Student: The target is the DUF3168 domain-containing protein from Staphylococcus, and the binder is an antibody Fv with a heavy chain (HC) and a light chain (LC).
Target sequence: MQSAQFQLFNYIFKQVSALGVPVITMRDYHDDVPYPFVMIQSMTDDEHKATFDSYTGRPSATLHIWGLDDDRGAHDALYMQVHNILSDDIALDGYTLFNAQINTNVSDNDTTEQTLIHTTINVEYDAH
Starting design, HC then LC: VH: QVHLVQSGSELKKPGASVKVSCKASGYTFTEESMKWVRQAPGQGLEWMGWILPEYEIPAYAQGFTGRFVFSLDTSVDTAFLEISSLKTEDTGIYYCATVLSSIDPETWNIKSYKSVWGRGTLVTVSS VL: QSVLTQPPSASGTPGQSVNISCSGSSSILGKRGVYWYQQLPGTAPKLLIYRTNKRPSGVPDRFSGSKSDTSASLAISGLRSEDEADYYCATIVNNRRFKLFGGGTKLTVL

A model of the two together, with the target as the first chain:
Amino acid sequence: MQSAQFQLFNYIFKQVSALGVPVITMRDYHDDVPYPFVMIQSMTDDEHKATFDSYTGRPSATLHIWGLDDDRGAHDALYMQVHNILSDDIALDGYTLFNAQINTNVSDNDTTEQTLIHTTINVEYDAH
Amino acid sequence: QVHLVQSGSELKKPGASVKVSCKASGYTFTEESMKWVRQAPGQGLEWMGWILPEYEIPAYAQGFTGRFVFSLDTSVDTAFLEISSLKTEDTGIYYCATVLSSIDPETWNIKSYKSVWGRGTLVTVSS
Amino acid sequence: QSVLTQPPSASGTPGQSVNISCSGSSSILGKRGVYWYQQLPGTAPKLLIYRTNKRPSGVPDRFSGSKSDTSASLAISGLRSEDEADYYCATIVNNRRFKLFGGGTKLTVL
């Protein structure tokens, strides 16, 4: 039986991939991935990952949605689909995740060539 | 130094199976996707797909969704490519490859980028 | 057939410059970076250029890349005999992040 964190990552990866957008990890950010895409942060890479509670009895995840600023409606629609996936109770092997606590931050990233919309989603669950 | 060390050449008959290994060293194996690339004799490069070691999530390109299986053993930092029901058209060199990068957390700009390839494993399928 | 088209061959003389082209549709090249690989005879590919015009550490600045909406170019200045190799362009083409390689260009240094 895999840990709740491992199973949660795979669940999110599978469910978000079914939306028809690219899903990557933070290590693949260097790829020139078509916008919009979702990035799921790795929970085992301390060297360059954002700090978060990896597990204190409450499974958690951090997701990033990157998109072009020329279609903010499409970005918001993708965000709502991802948010709905994360909000549901999740049945895992040997765990049930519930009571999702979701925090969202949206910012513009005005880097060299394009303005991008960057949405960060943090989710934490109760488990039994 | 970062190295990908692949297993030696294989000679097989049609219908057999083969398992190619790719042992990684010099980086944190669980943090990087492993990519597989095929090159038929005298031909160009062909992307087969990738596997994410941290969660063992494979992705296969079109044409590689049946007889080709990517897998891992994270206890020995080794990736595997298994090909079942071998055909003569499976003859070629199979490369494993990865990319190491670092990202500025404030700007999200890429600070470093390093591509690493194994030397390749020749698989020959003939009757 | 390949979505990225390269000439099958190119040639140059030592000390000169050569360009190797890579053509594709604007839906592929217009929104994505291009990667260039060098494959010396009997060896694994080596990345020369990532994201159109960036060089990994250890790649000399005589290798450079550029792109338009339908074409990419690898430029090699100060050509040397050790540059004789096959050169492949590549890009990321779909939601599963497959790389698509061009057919390759054999560079001969005379």
């Amino acid at each position: 039986m895999q840990s709740a964190q491992f199973q949660l990552f795979n669940y999110i990866f599978k469910q978000v991939s079914a939306l028809g957008v690219p899903v990557i990890t933070m290590r693949d950010y260097h790829d020139d991935v078509p916008y919009p895409f979702v990035m799921i942060q790795s929970m085992t890479d301390d060297e360059h990952k954002a700090t978060f509670d990896s597990y204190t009895g409450r499974p958690s995840a951090t997701l990033h949605i990157w998109g072009l600023d020329d279609d903010r409606g499409a970005h918001d629609a993708l965000y709502m689909q991802v948010h709905n996936i994360l909000s549901d109770d999740i049945a895992l092997d040997g765990y049930t995740l519930f009571n999702a606590q979701i925090n969202t931050n949206v910012s513009d990233n005005d880097t060299t060539e394009q303005t991008l919309i960057h949405t960060t989603i943090n989710v934490e669950y109760d488990a039994h | 130094q970062v190295h990908l060390v692949q297993s030696g050449s294989e000679l097989k008959k049609p219908g057999a199976s083969v398992k190619v290994s790719c042992k990684a060293s010099g980086y944190t194996f669980t943090e990087e996707s492993m990519k597989w690339v095929r090159q038929a004799p005298g031909q160009g490069l062909e992307w087969m797909g990738w596997i994410l070691p941290e969660y063992e999530i494979p992705a296969y390109a079109q044409g590689f969704t049946g007889r080709f299986v990517f897998s891992l053993d994270t206890s020995v930092d080794t990736a595997f490519l298994e090909i079942s029901s071998l055909k003569t058209e499976d003859t070629g060199i199979y490369y494993c490859a990865t990319v190491l990068s670092s990202i500025d957390p404030e700007t999200w700009n890429i600070k470093s980028y390093k591509s690493v390839w194994g030397r390749g494993t020749l698989v020959t399928v003939s009757s | 057939q390949s979505v990225l088209t390269q000439p099958p061959s190119a040639s140059g003389t030592p000390g000169q410059s050569v360009n190797i082209s890579c053509s594709g549709s604007s839906s592929i090249l217009g929104k994505r970076g291009v990667y260039w690989y060098q494959q010396l005879p009997g060896t694994a590919p080596k990345l020369l250029i990532y994201r159109t015009n960036k060089r990994p550490s250890g790649v000399p600045d005589r290798f450079s890349g550029s792109k338009s909406d339908t074409s990419a170019s690898l430029a090699i200045s100060g050509l040397r005999s050790e540059d004789e190799a096959d050169y492949y362009c590549a890009t990321i083409v779909n939601n599963r992040r497959f790389k698509l390689f061009g057919g390759g260009t054999k560079l001969t240094v005379l």

Tutor: Every structure and every change in binding discussed here is a model's computed prediction; none of it has been measured.

Student: Counting straight along each chain, the first candidate makes two edits in CDR-H2: L to I at position 52 and Y to H at position 55 of HC. L52 sits against the target's F9 and T25, and Y55 against its F6, F9 and M43. What happens?

Tutor: A predicted loss, so the parent is still the starting design. Neither new side chain can be placed with confidence, so the contacts are little help. Histidine is smaller and more polar than tyrosine, which may suit the greasy F6 and F9 less well, but the two edits can't be separated.

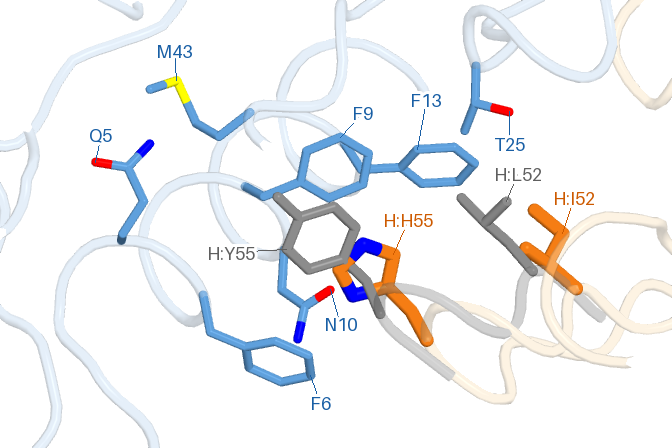
L to I at position 52 and Y to H at position 55 of HC, near the target's F6, F9, T25 and M43; the old side chains are gray, the new ones orange and the target's residues blue. Dashes in these pictures mark polar contacts in a single prediction; the text counts only contacts that most of the models share.

Student: Next is a single edit in CDR-L3, N to I at position 94 of LC. N94 has no lasting contact with the target. Does isoleucine change anything?

Tutor: It brings a predicted loss, and the parent stays. I94 has no reliable placement either. Perhaps a greasy side chain with no target surface to cover costs more than a polar one, but no contact shows this directly.

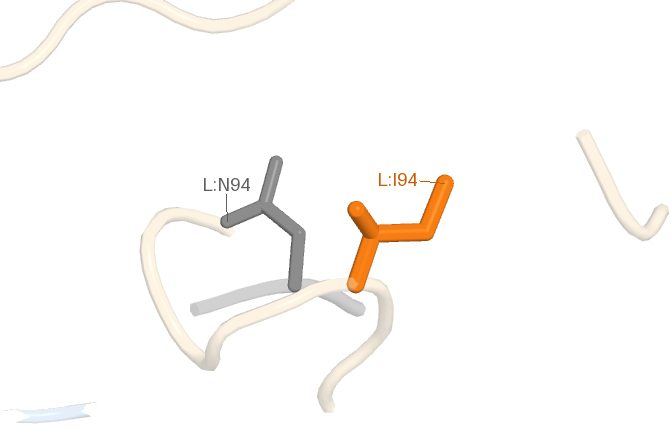
N to I at position 94 of LC, with no target residue close enough to be drawn.

Student: This candidate pairs E to W at position 31 of HC, in CDR-H1, with R to L at position 97 of LC, in CDR-L3. E31 touches the target's R27 and makes a backbone H-bond to it. R97 lies against I24, D28 and V33 and forms salt bridges with D28 and D31. What does the model say?

Tutor: Here there is a predicted gain, and both edits carry forward into a new parent. W31 keeps the backbone H-bond to R27 and now reaches the target's T44 and H48. L97 gives up both salt bridges but still covers I24, D28 and V33. Leucine's greasy surface may suit I24 and V33, though either edit could be responsible.

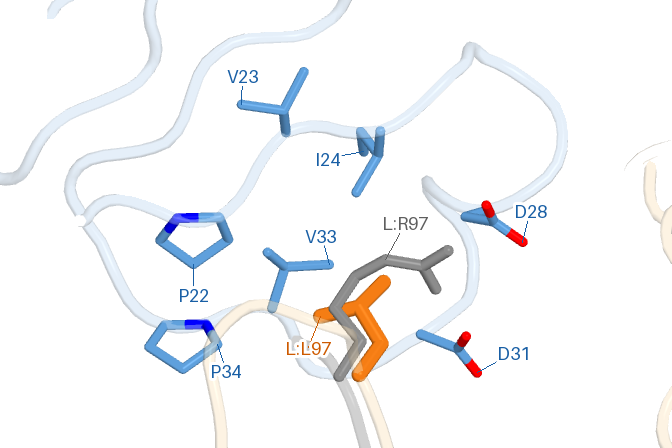
R to L at position 97 of LC, near the target's I24, D28, D31 and V33.

Student: Now I to R at position 103 of HC, in CDR-H3. I103 rests against the target's Y29. How does arginine fare?

Tutor: Badly: the predicted loss is large, and the parent keeps I103. The model can't settle on a position for R103. A long, charged side chain is probably a poor replacement for a greasy one beside the aromatic Y29.

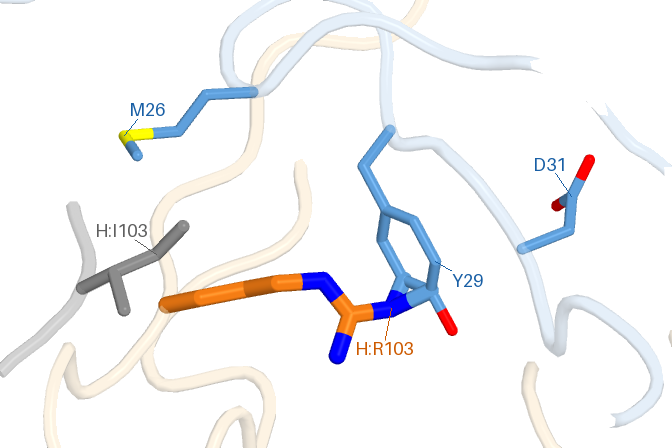
I to R at position 103 of HC, near the target's M26, Y29 and D31.

Student: Back in CDR-H2, the edit is I to S at position 57 of HC. I57 makes only slight contact with the target's F9, N10 and F13. Does serine matter there?

Tutor: The model predicts a gain, so S57 joins the parent. Yet S57 has no steady contact with the target, and nearby E54 and Y55 each lose one. The contacts don't explain the gain; possibly a small polar residue is simply more comfortable than a greasy one that is poorly covered.

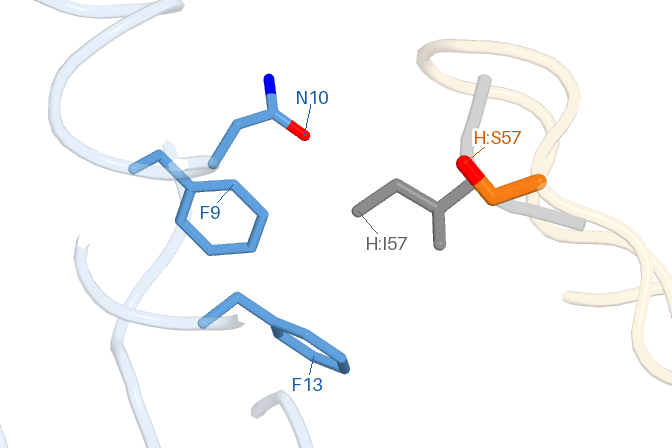
I to S at position 57 of HC, near the target's F9, N10 and F13.

Student: The next candidate takes W to E at position 31 and S to I at position 57, both in HC. In the parent, W31 makes a backbone H-bond to the target's R27 and touches T44 and H48, while S57 touches nothing steadily. Is restoring both starting residues harmful?

Tutor: Yes, by prediction it is a loss, and the parent keeps W31 and S57. E31 retains the backbone H-bond and leans on R27 instead of T44 and H48; I57 only grazes N10. That fits the idea that isoleucine is poorly covered at 57, but the pair doesn't show which reversal costs binding.

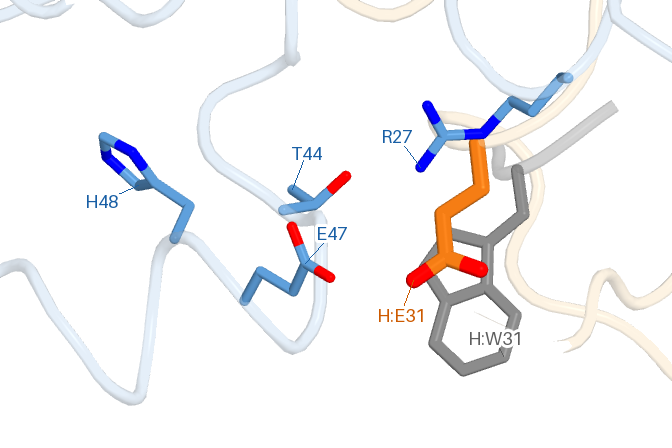
W to E at position 31 of HC, near the target's R27, T44, E47 and H48.

Student: Two more edits together: Y to V at position 113 of HC, in CDR-H3, and G to A at position 33 of LC, in CDR-L1. Y113 lies against the target's H30, and G33 has slight contact with D32. What comes of them?

Tutor: The result is a predicted gain, and V113 and A33 both enter the parent. V113 still meets H30 with a smaller side chain. A33 sits more firmly on D32 and makes a backbone H-bond to it. Alanine's extra methyl may help cover D32, but the gain belongs to the pair.

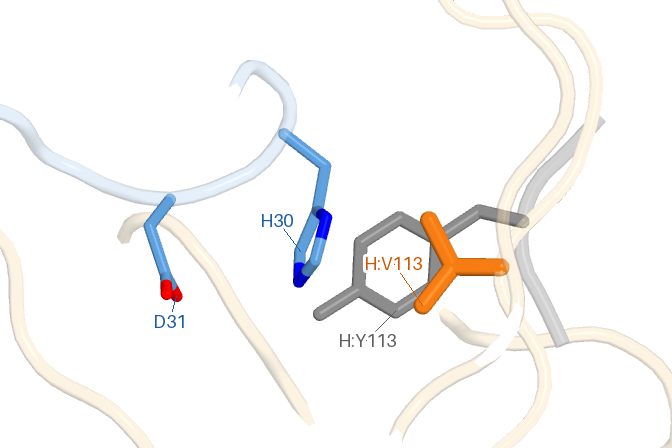
Y to V at position 113 of HC, near the target's H30 and D31.

Student: What about I to V at position 103 of HC with A to S at position 33 of LC? I103 touches the target's Y29; A33 touches D32 and makes a backbone H-bond to it.

Tutor: The candidate falls behind the parent, a predicted loss, so I103 and A33 stay. V103 touches M26 as well as Y29, and S33 keeps both of A33's interactions. Valine is smaller than isoleucine and may fill the space less well, but the local contacts show no clear fault.

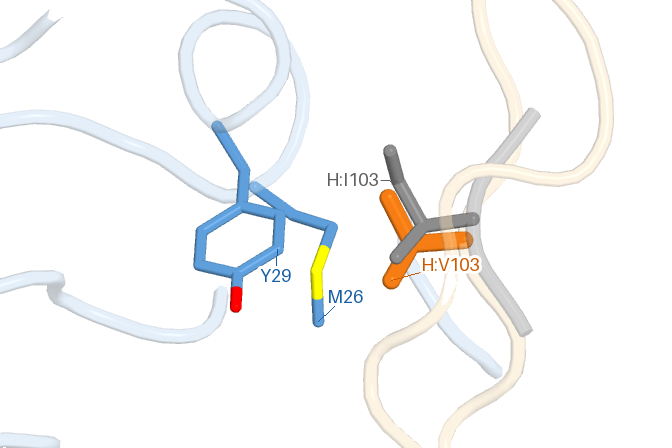
I to V at position 103 of HC, near the target's M26 and Y29.

Student: Still in CDR-H3, the edit is I to Y at position 110 of HC. I110 is in contact with the target's Y29 and H30. Could an aromatic ring do more?

Tutor: On contacts alone it seems to, yet the predicted loss is large and the parent is unchanged. Y110 keeps both neighbors, and its side chain adds an H-bond to the backbone of Y29. Meanwhile, E54 and E56 of HC lose their backbone H-bonds to the target's N10. Perhaps the bulkier side chain disturbs the wider fit.

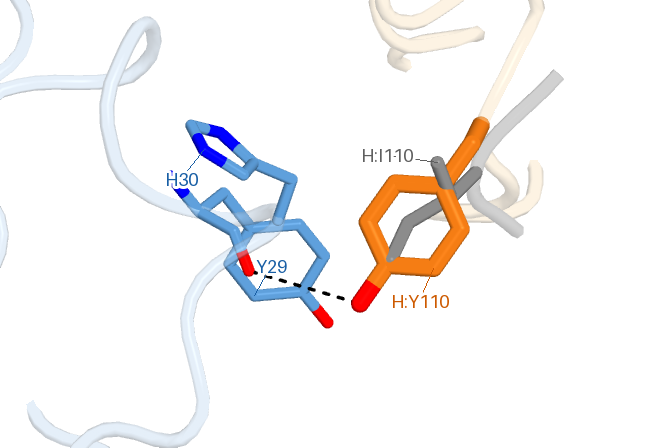
I to Y at position 110 of HC, near the target's Y29 and H30.

Student: Position 110 of HC comes up again, now I to R, along with R to W at position 32 of LC. I110 touches the target's Y29 and H30. R32 touches P34, forms a salt bridge with D32 and H-bonds to D32's backbone.

Tutor: Another large predicted loss, and the parent holds. Neither replacement has a trustworthy position. Tryptophan can't replace arginine's positive charge opposite D32, and arginine is a charged stand-in for a greasy residue at 110. Either could contribute.

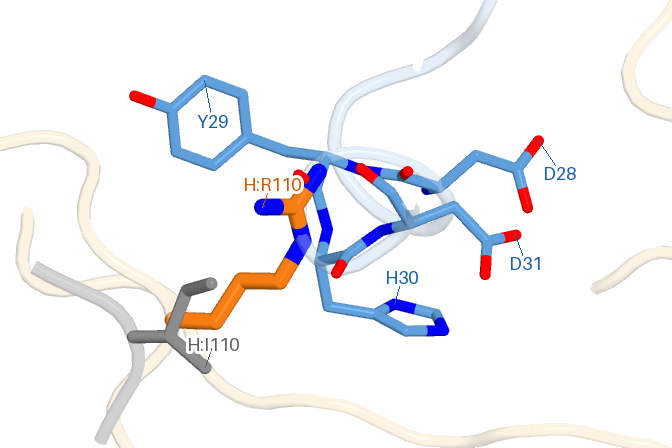
I to R at position 110 of HC, laid onto the earlier design's pose, near the target's D28, Y29, H30 and D31.

Student: This candidate has S to Q at position 101 and W to F at position 108, both in CDR-H3 of HC. S101 touches the target's H30. W108 touches M26, Y29, M39, H64, W66 and H118. Is phenylalanine enough?

Tutor: Not in this pairing: the model predicts a large loss, and the parent stays. Q101 gains H-bonds to the target, and F108 touches all six of W108's neighbors. Phenylalanine is smaller, so it may fill that pocket less fully, but Q101 can't be ruled out as the cause.

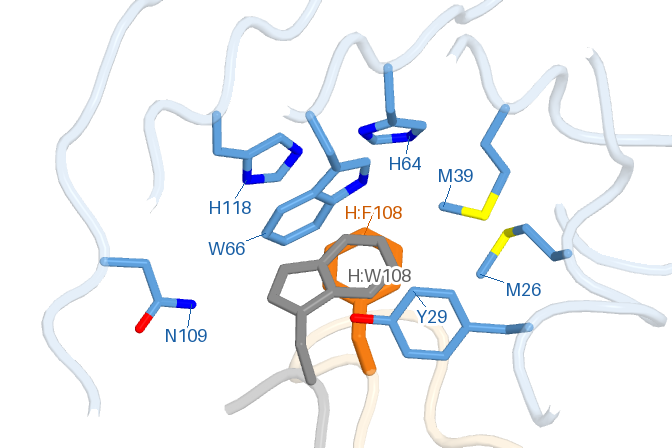
W to F at position 108 of HC, near the target's M26, Y29, M39, H64, W66 and H118.

Student: Next come E to T at position 56 of HC and N to W at position 95 of LC. E56 touches the target's N10 and makes a backbone H-bond to it. N95 touches V21 and P22, and its side chain H-bonds to the backbone of G20.

Tutor: Together they give a predicted loss, so both old residues remain in the parent. T56 has no steady contact with the target. W95 covers G20, V21 and P22 but loses the H-bond. The missing polar interactions are a plausible reason, with no way to divide the blame.

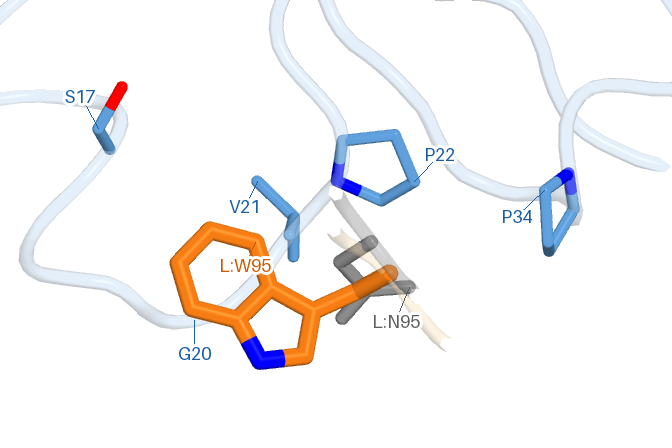
N to W at position 95 of LC, near the target's G20, V21, P22 and P34.

Student: Now Y to P at position 55 of HC and Y to E at position 50 of LC. Y55 lies against the target's N10, F13 and K14, while Y50 only brushes H30.

Tutor: The predicted loss is large, and the parent keeps both tyrosines. The model places neither P55 nor E50 confidently. Proline lacks the broad aromatic ring that Y55 offers F13, which may matter, though the edit at 50 is also in play.

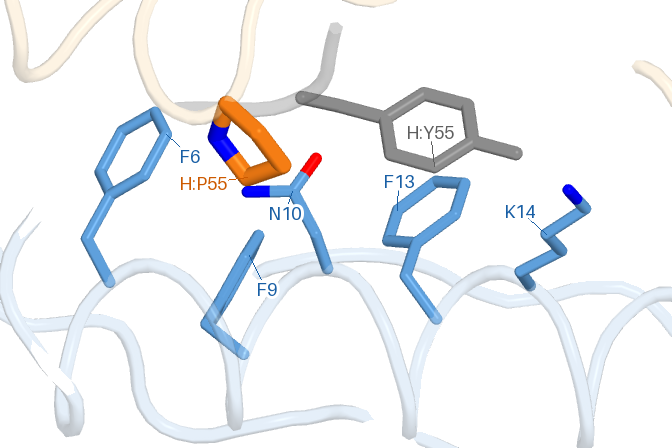
Y to P at position 55 of HC, laid onto the earlier design's pose, near the target's F9, N10, F13 and K14.

Student: Two positions return to their starting residues: V to Y at 113 of HC and L to R at 97 of LC. V113 touches the target's H30; L97 touches D28 and V33. R97 could recover its salt bridges, couldn't it?

Tutor: It does, with both D28 and D31, yet the model predicts a large loss and the parent keeps V113 and L97. Y113 still touches H30. Elsewhere, E32 and K35 of HC lose salt bridges to the target's R27 and D28. Those losses may outweigh the recovered pair, but the two edits can't be told apart.

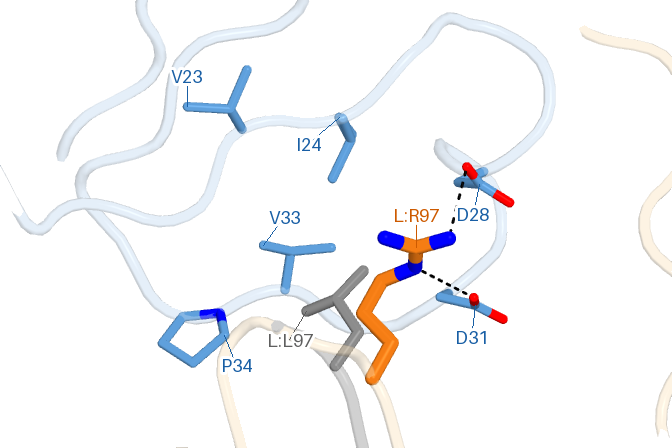
L to R at position 97 of LC, near the target's I24, D28, D31 and V33.

Student: Position 31 of HC goes from W to E again, this time with R to Q at position 96 of LC. W31 touches the target's T44 and E47, and R96 has no steady contact. Same result as before?

Tutor: No, this time there is a predicted gain, and E31 and Q96 become part of the parent. E31 makes a backbone H-bond to R27, and Q96 still touches nothing steadily. E54 of HC gains a salt bridge with R27, while E32 loses its own. Removing tryptophan's greasy bulk may help, but Q96 could matter too.

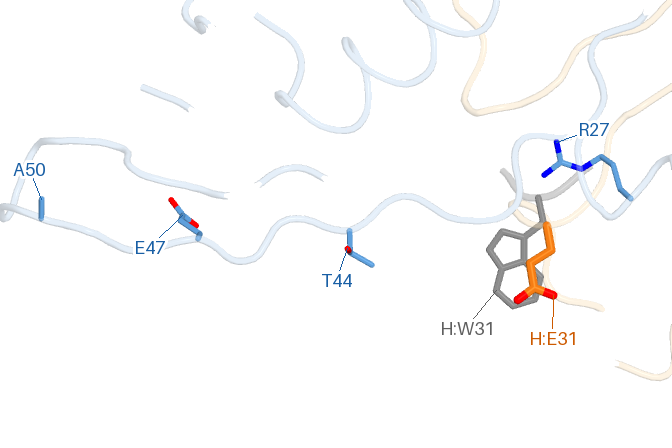
W to E at position 31 of HC, near the target's R27, T44, E47 and A50.

Student: And S to V at position 33 with L to I at position 52, both in HC? S33 has slight contact with the target's R27, and L52 lies against R27.

Tutor: That is a predicted loss, leaving the parent as it was. V33 brushes R27 and D28, and I52 shifts to F13. E54 gains H-bonds to S42 and T44, but K54 of LC loses its salt bridge with E113. Trading polar serine for greasy valine beside charged residues may be unhelpful; the contacts don't settle it.

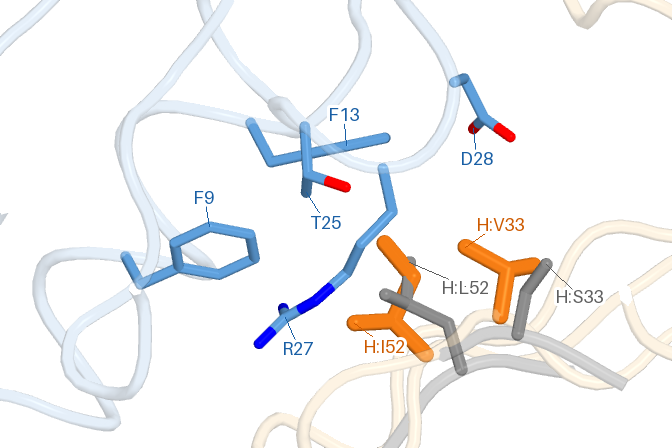
S to V at position 33 and L to I at position 52 of HC, near the target's F13, T25, R27 and D28.

Student: So which design comes out best overall?

Tutor: The parent carrying E31 and Q96. Against the starting design it has S57 and V113 in HC and A33, Q96 and L97 in LC; E31 is back to its original residue. The predicted gain over the start is large.
Best design, HC then LC: VH: QVHLVQSGSELKKPGASVKVSCKASGYTFTEESMKWVRQAPGQGLEWMGWILPEYESPAYAQGFTGRFVFSLDTSVDTAFLEISSLKTEDTGIYYCATVLSSIDPETWNIKSVKSVWGRGTLVTVSS VL: QSVLTQPPSASGTPGQSVNISCSGSSSILGKRAVYWYQQLPGTAPKLLIYRTNKRPSGVPDRFSGSKSDTSASLAISGLRSEDEADYYCATIVNNQLFKLFGGGTKLTVL

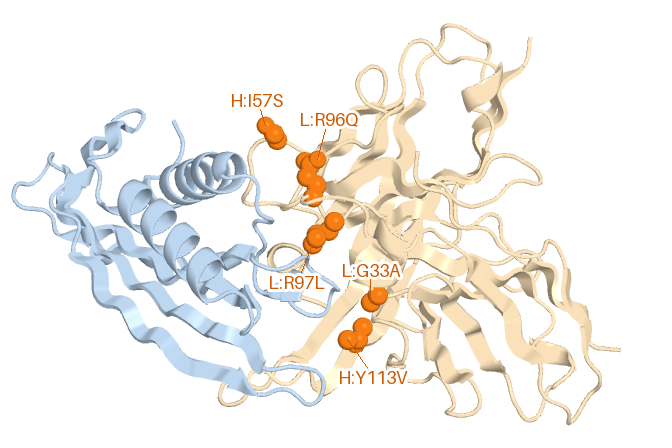
The whole final complex, with the target pale blue, the binder pale orange and the side chains that differ from the start as orange spheres.

Student: What does this target want from a binder, then?

Tutor: The predictions favor a greasy, well-filled CDR-H3. On HC, I103 and I110 meet the target's Y29, and arginine at 103 or tyrosine at 110 is costly even as a lone edit. W108 fills the pocket formed by M26, Y29, M39, H64, W66 and H118, and should be kept, although phenylalanine was tried only alongside another edit. At 113, compact valine looks better than tyrosine against H30, again only in pairs.

In CDR-H2, keep an aromatic Y55 near F9 and F13, L52 beside it, and E56 by N10 and K14; their replacements all come with losses, though always in company. Serine at 57 is favored on its own, so avoid isoleucine there. Position 31 stays open, since both E to W and W to E appear in gains.

On LC, small alanine at 33 suits D32, R32 supplies a positive charge to D32, and N95 offers a polar side chain to G20's backbone. Leucine at 97 looks better than arginine despite the salt bridges it gives up, while isoleucine at 94 is best avoided. The broader caution is that an added H-bond or salt bridge doesn't guarantee better predicted binding if the rest of the interface suffers.